The target is a surface-adhesin E family protein from Burkholderia gladioli.

Target sequence: MDLSQRCAAFALMGLASTVASAANWQPVDTVEADGIHFFVDRASLVKNGPFTKVWVKANADRVQRYSTPDGPRFYHSAISQYLFKCGAGQVAIAQSVTYSDLDGGGTPIDNVKYPAPEHDLAETVPGSVGDGLLKFVCAR

Starting minibinder sequence: MSEAEARLLRLIDEGMLSPDPNLPEAFIEIHRVLKALRENGDPEEARRKLREVKAKHQLEGVVEAYDLLERVIDE

Backbone model:
Amino acid sequence: MDLSQRCAAFALMGLASTVASAANWQPVDTVEADGIHFFVDRASLVKNGPFTKVWVKANADRVQRYSTPDGPRFYHSAISQYLFKCGAGQVAIAQSVTYSDLDGGGTPIDNVKYPAPEHDLAETVPGSVGDGLLKFVCAR
Amino acid sequence: MSEAEARLLRLIDEGMLSPDPNLPEAFIEIHRVLKALRENGDPEEARRKLREVKAKHQLEGVVEAYDLLERVIDE
Repeated sequence: MDLSQRCAAFALMGLASTVASAANWQPVDTVEADGIHFFVDRASLVKNGPFTKVWVKANADRVQRYSTPDGPRFYHSAISQYLFKCGAGQVAIAQSVTYSDLDGGGTPIDNVKYPAPEHDLAETVPGSVGDGLLKFVCAR
Repeated sequence: MSEAEARLLRLIDEGMLSPDPNLPEAFIEIHRVLKALRENGDPEEARRKLREVKAKHQLEGVVEAYDLLERVIDE
């Protein structure tokens, strides 16, 4: 009798726990760059001392191309991790994953990690994509 | 600052954050050459370093930045 009610309550608590880990893509409309649309995953934001890391999704309206020694590769979206030093107005890239479809869909094409991004921080240029991302991420 | 340097700084900002796996490393090195030039005021050393960067990163996407940095060094 009470077993079915206990099972339902336990299942509901378990489901609530799994939902808390979902991505939370927020559009950053102020940083569009020629058919490329940016989204910040607020759920991925991690603060560590003066640094903030966060994942950013870029959706391209047109397929993007880059060369490799094995020939050209193509992507429609990228999900990249950036390191921000908000107090200094600085940004660097920590990792980038390119995907064949929008929204990180399809096949991952390349996954590149930059092992010491804190050594390559640079101040953003006003009106740039980096500036817009920094303002969005570093605002509370 | 000159128009060449202002344009170069915008290209560096875009290239350092690019998801294209070839561009961030090249633009990080370009940025380091420009910073060293501004800190030390040594255009011959900047030319030497730029030659090393160009030999390592032979990409169409960085050619304008190389041309601008050469112009900045010569000023």

All structures here are computed, so every effect on binding is a prediction rather than a measurement.

## Candidate 1

S18F enlarges the binder's loop residue Ser18, which only grazes target Ile93. The modelled interface deteriorates sharply, and no reliable pose emerges. The loop may lack room for a phenyl ring.

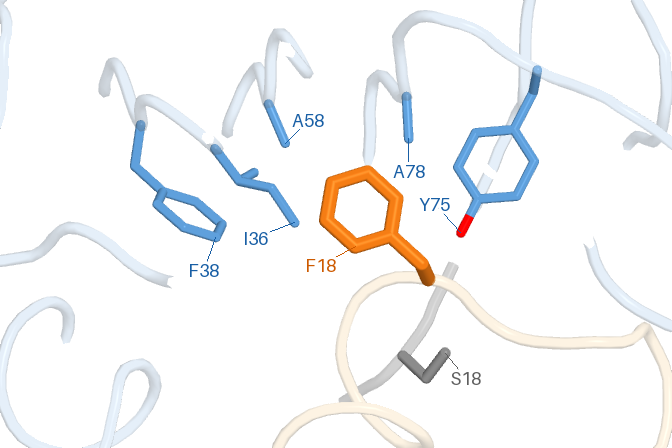
S18F near target Phe38, Tyr75 and Ala78, with the old side chain gray, the new one orange and target residues blue. Only one of the repeated predictions is pictured each time, with dashes for its possible hydrogen bonds; the text counts only contacts that most of the models share.

## Candidate 2

P19L replaces a loop proline resting on target Tyr75 and Ala78, while R32I removes a helix 2 salt bridge to target Asp120. The pair is predicted to bind far worse, with no dependable placement. Losing the charge pair is a plausible cause, but neither mutation is isolated.

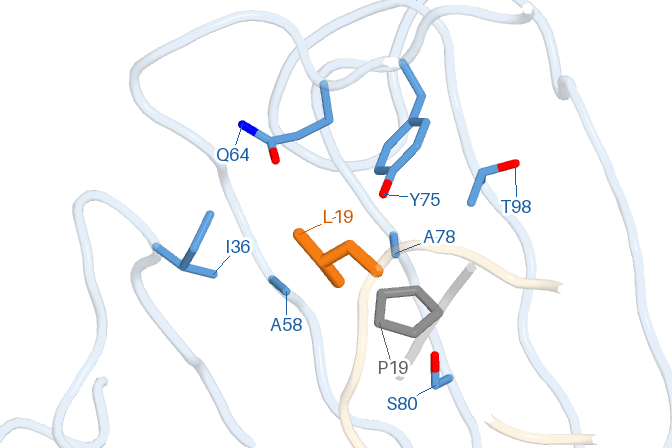
P19L with target Ala58, Tyr75 and Ala78.

## Candidate 3

In helix 1, L17R replaces a leucine that packs against target Tyr82, Val91 and Ala92 and hydrogen-bonds to Tyr82 through its backbone. This is predicted to impair binding severely. No convincing complex forms, probably because this nonpolar patch cannot accommodate a charge.

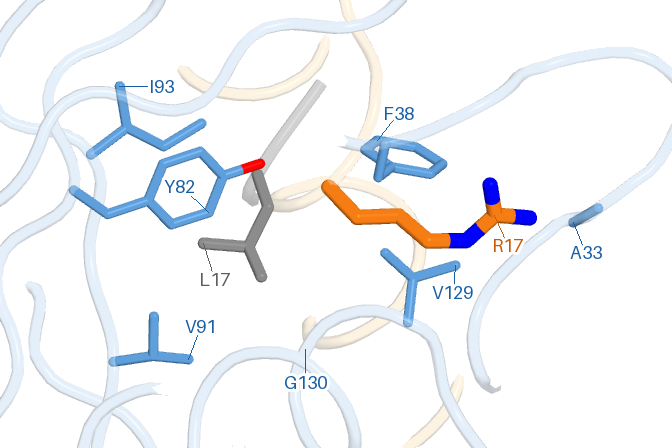
L17R with target Tyr82, Val91 and Gly130.

## Candidate 4

P19F, D20W and I28H put rings on binder residues that contact target Tyr75 and Ala78, Tyr66, and Asp120, respectively. The candidate is predicted to bind much worse, and its pose is uncertain. Two adjacent aromatics may overcrowd the loop, though His28 could also contribute.

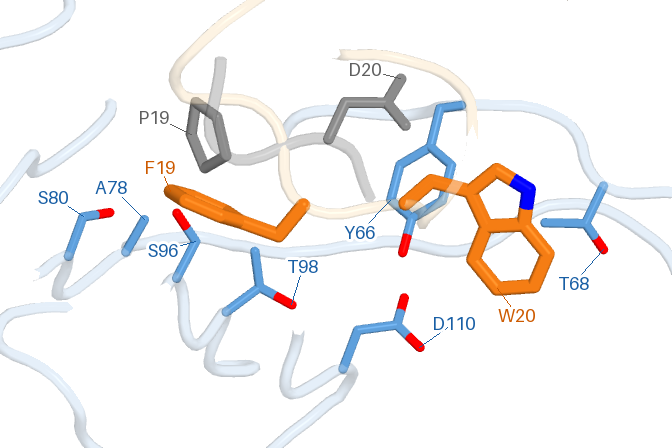
P19F and D20W with target Tyr66, Ala78 and Thr98.

## Candidate 5

P21N changes the proline opening helix 2, which lies against target Tyr66, Asp110 and Val112. Predicted binding is essentially unchanged, so the parent sequence stays. Asn21 keeps those contacts and hydrogen-bonds to target Ser96, while binder Asp20 bonds to target Tyr75. The new bonds may merely offset the cost of shedding water.

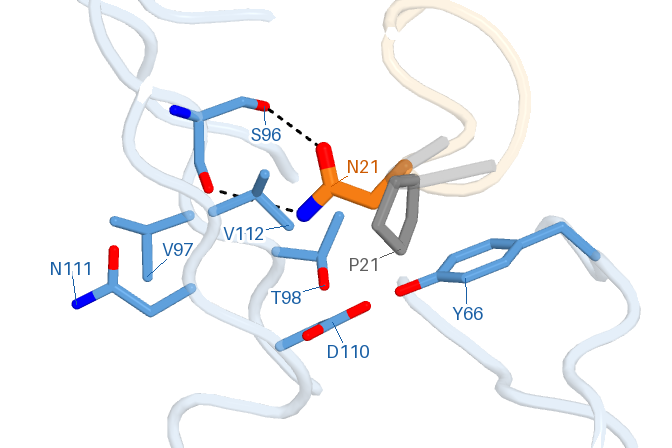
P21N with target Tyr66, Ser96, Asp110 and Val112.

## Candidate 6

L11A trims a helix 1 residue with no lasting target contact, and P19L again replaces the proline on target Tyr75 and Ala78. The modelled interface improves, and both mutations enter the parent sequence.

Leu19 packs against target Ala58 and Tyr75, with a backbone hydrogen bond to the latter. Binder Arg10 gains contact with target Val125, although binder Leu17 loses its hydrogen bond to target Tyr82. Ala11 still makes no steady contact, so Leu19 is the likelier contributor. That also casts suspicion on R32I in candidate 2.

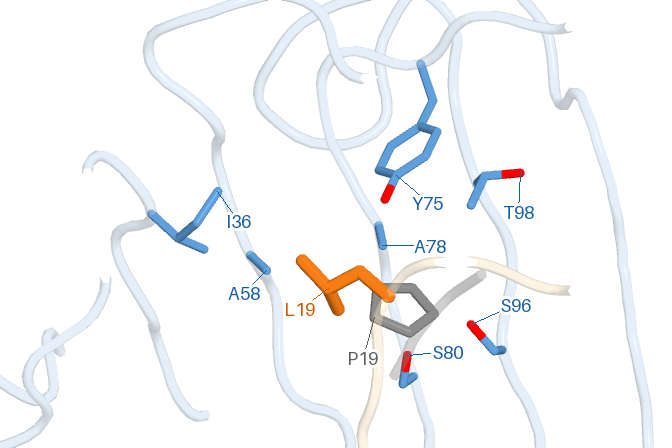
P19L with target Ile36, Ala58 and Tyr75.

## Candidate 7

E25D shortens a helix 2 residue that brushes target Tyr114, and R32K alters the salt-bridge partner of target Asp120. Together they are predicted to impair binding greatly. Asp25 remains marginal, Lys32 fails to form the bridge, and binder Lys35 loses its hydrogen bond to the backbone of target His119. Positive charge alone seems insufficient, perhaps because arginine's reach and geometry matter.

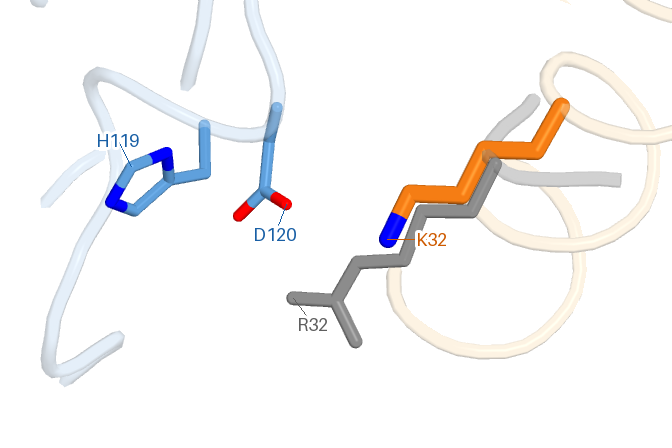
R32K with target His119 and Asp120.

## Candidate 8

L9F and R10E change helix 1 residues that respectively skim and pack against target Val125, while D20S shortens the loop residue on target Tyr66. The modelled interface deteriorates drastically, leaving no trustworthy pose. Reversing the charge at binder position 10 might repel the nearby target Glu123, but the mutations cannot be separated.

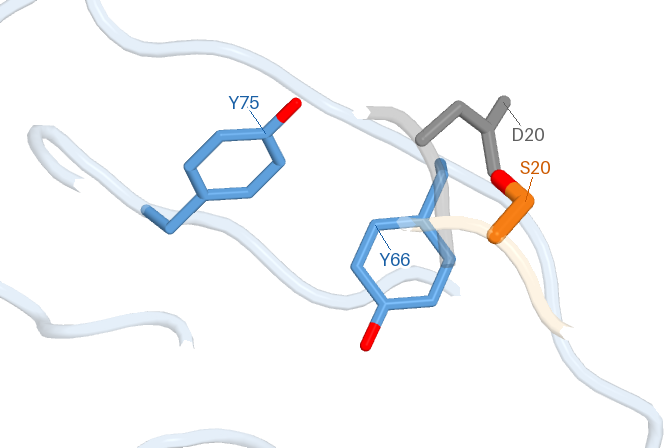
D20S with target Tyr66 and Tyr75.

## Candidate 9

M16Y replaces a helix 1 methionine that rests on target Ala122. The candidate is predicted to bind better and becomes the parent sequence. Tyr16 keeps that contact, reaches target Ala92 and hydrogen-bonds to the backbone of target Asp120. A flat ring tipped with a hydroxyl appears well suited to small nonpolar side chains bordered by accessible backbone.

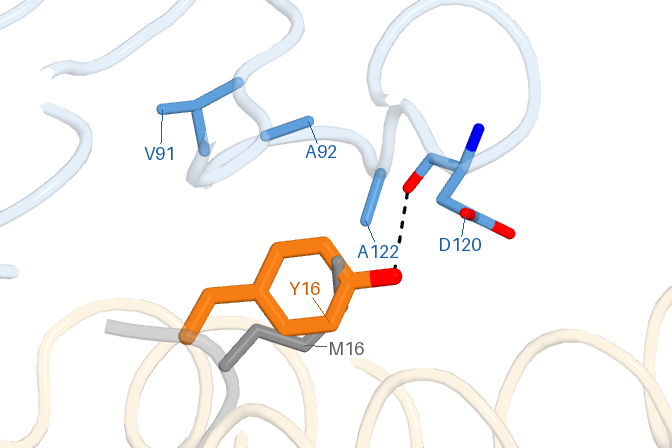
M16Y with target Ala92, Asp120 and Ala122.

## Candidate 10

L9V changes the binder residue skimming target Val125, L17M the one on target Tyr82, Val129 and Gly130, and P24M a helix 2 proline on target Ile93 and Tyr114. The set is predicted to improve binding, and all three are carried forward.

Val9 meets target Glu123, Met17 adds target Val91 and Leu133, and Met24 lies on target Ile93 and Ser96. Binder Tyr16 also gains contacts, while binder Pro21 loses some. Flexible methionines may fill this largely nonpolar surface better, though no single mutation can be credited.

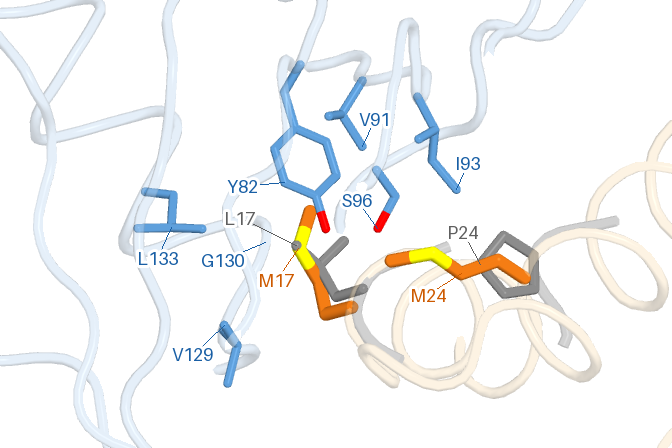
L17M and P24M with target Tyr82, Val91, Ile93, Ser96 and Leu133.

## Candidate 11

Y16R removes the ring packed against target Val91, Ala92, Ile93 and Ala122. P21T changes the proline now on target Tyr66 and Thr98, and N22L removes an amide bonded to the backbone of target Ser67. Predicted binding is far worse, with no settled pose. Both a charge in the tyrosine's site and the lost amide are plausible causes.

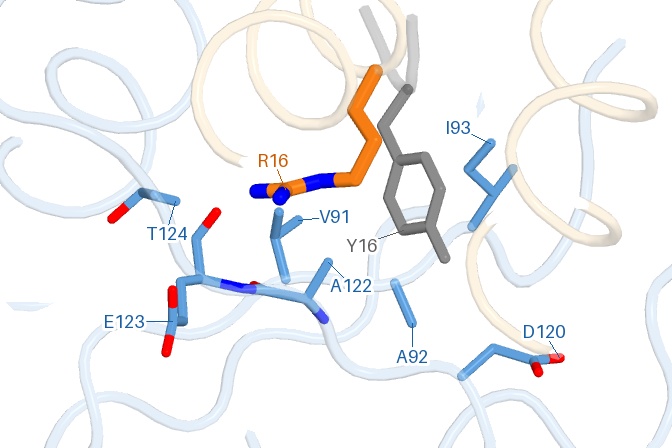
Y16R, laid onto the parent sequence's pose, with target Val91, Ala92, Asp120 and Ala122.

## Candidate 12

Y16W enlarges that same binder tyrosine, which also hydrogen-bonds to target Tyr82 and Asp120. The modelled interface deteriorates markedly. Trp16 still packs against target Val91, Ala92 and Ala122, but both bonds and the Ile93 contact disappear. New binder backbone bonds to target Tyr75 do not compensate, suggesting that tyrosine's shape and hydroxyl matter more than bulk.

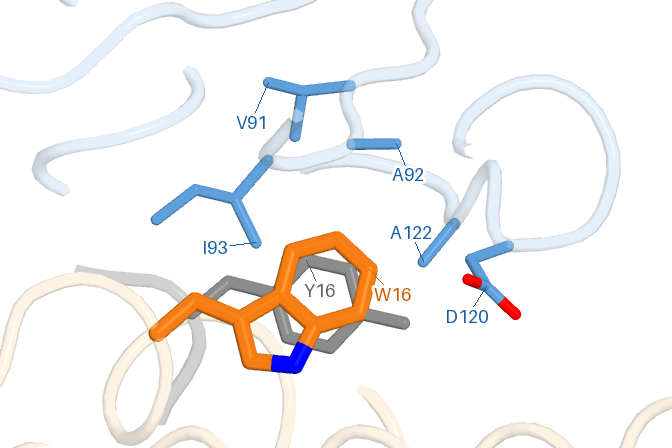
Y16W with target Val91, Ala92, Asp120 and Ala122.

## Candidate 13

Y16G strips the side chain lying between target Ala92 and Ala122, and M24W enlarges the binder residue on target Ile93 and Ser96. The result is predicted to bind far worse and cannot be placed reliably. Glycine probably leaves a cavity and loosens helix 1, and the tryptophan may add crowding.

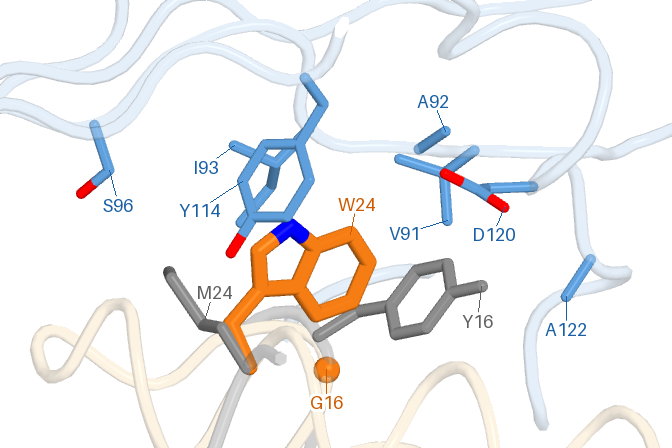
Y16G and M24W with target Ala92, Ile93, Ser96 and Ala122.

## Candidate 14

V9A trims the binder residue on target Glu123. L19Q makes the loop residue on target Ile36, Ala58, Tyr75 and Ala78 polar, and E25D shortens the one brushing target Tyr114. The modelled interface holds about level, and the parent sequence is retained.

Gln19 hydrogen-bonds to target Ser80 and Tyr82, and Asp25 to target Tyr114, but Ala9 makes little contact and binder Arg38 loses its salt bridge to target Glu123. Gains and losses may cancel. Since E25D is tolerated here, R32K is the likelier problem in candidate 7.

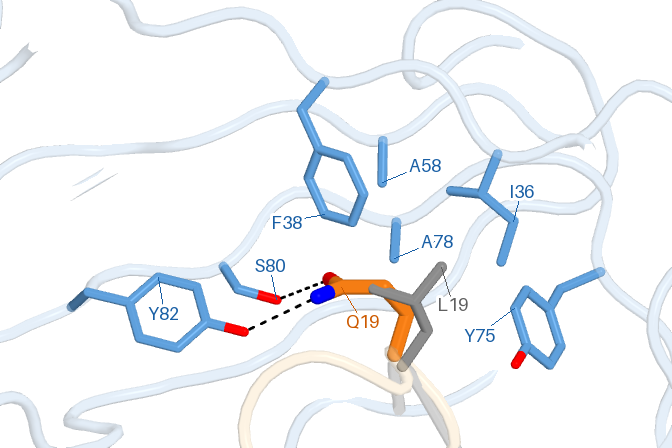
L19Q with target Phe38, Tyr75, Ser80 and Tyr82.

## Candidate 15

R10H changes the binder residue on target Val125, M17Y the one spanning target Tyr82 to Leu133, and L19V the one on target Ala58 and Tyr75. They are predicted to impair binding heavily, and no credible pose remains. Tyrosine may be too rigid for methionine's niche, or valine too short for leucine's.

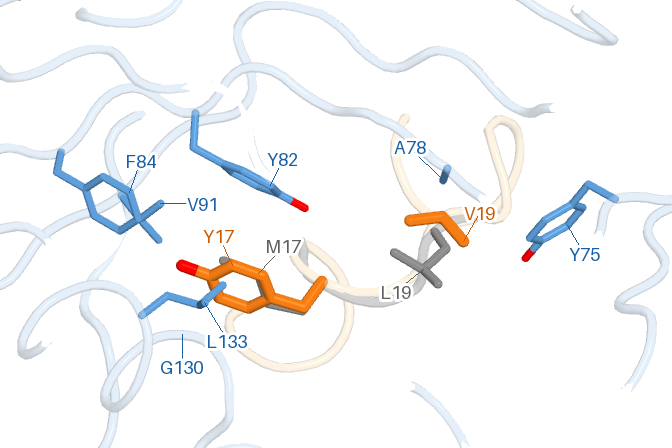
M17Y and L19V, laid onto the parent sequence's pose, with target Tyr75, Tyr82, Val91 and Leu133.

## Candidate 16

D13T replaces a helix 1 aspartate that hydrogen-bonds to target Ser128 and the Val125 backbone. K35L removes a helix 2 bond to the backbone of target His119. The modelled interface deteriorates steeply, without a well-defined pose. Losing polar anchors on both helices is a likely explanation, though their shares are unknown.

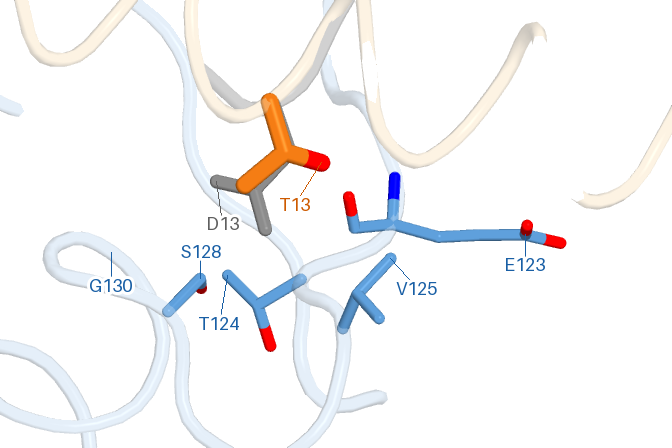
D13T, laid onto the parent sequence's pose, with target Thr124, Val125 and Ser128.

## Candidate 17

D20K reverses the charge of the loop residue on target Tyr66, and E25A trims the one brushing target Tyr114. The candidate is predicted to bind about as well as the parent sequence, and neither mutation is kept. Lys20 packs against target Tyr66 and Tyr75, while Ala25 stays peripheral. Neither acidic group appears essential.

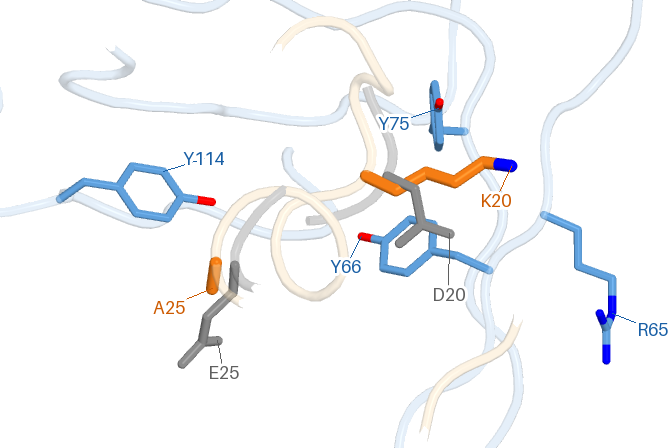
D20K and E25A with target Tyr66, Tyr75 and Tyr114.

## What the predictions favor

The best design is candidate 10, which carries L9V, L11A, M16Y, L17M, P19L and P24M and is predicted to bind far better than the starting minibinder.

Final sequence: MSEAEARLVRAIDEGYMSLDPNLMEAFIEIHRVLKALRENGDPEEARRKLREVKAKHQLEGVVEAYDLLERVIDE

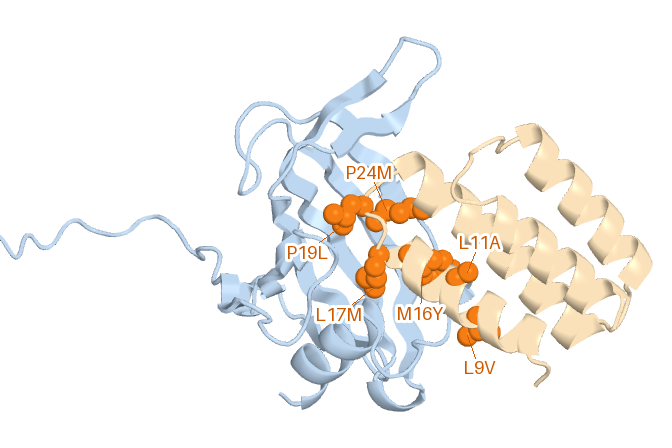
The final complex, with the target pale blue, the binder pale orange and side chains that differ from the start as orange spheres.

The predictions favor a closely fitted, mostly nonpolar center. The clearest preference is tyrosine at binder position 16, packing on target Ala92 and Ala122 and bonding to the Asp120 backbone. Around it, binder Met17 covers target Tyr82, Val91 and Leu133, binder Leu19 meets target Ala58 and Tyr75, and binder Met24 rests on target Ile93, although these three arrived alongside other mutations.

The models also favor keeping the polar anchors: binder Arg32 for target Asp120, binder Asp13 for target Val125 and Ser128, and binder Asn22 and Lys35 for the target backbone at Ser67 and His119. This evidence comes from combined mutations and is strongest for Arg32.

Binder positions 20, 21 and 25 tolerate some change, and glutamine is tolerated at 19, but the extra hydrogen bonds seen in such variants bring no net predicted gain. The substitutions to avoid are tryptophan at 16, arginine at 17, phenylalanine at 18 and, probably, lysine or isoleucine at 32.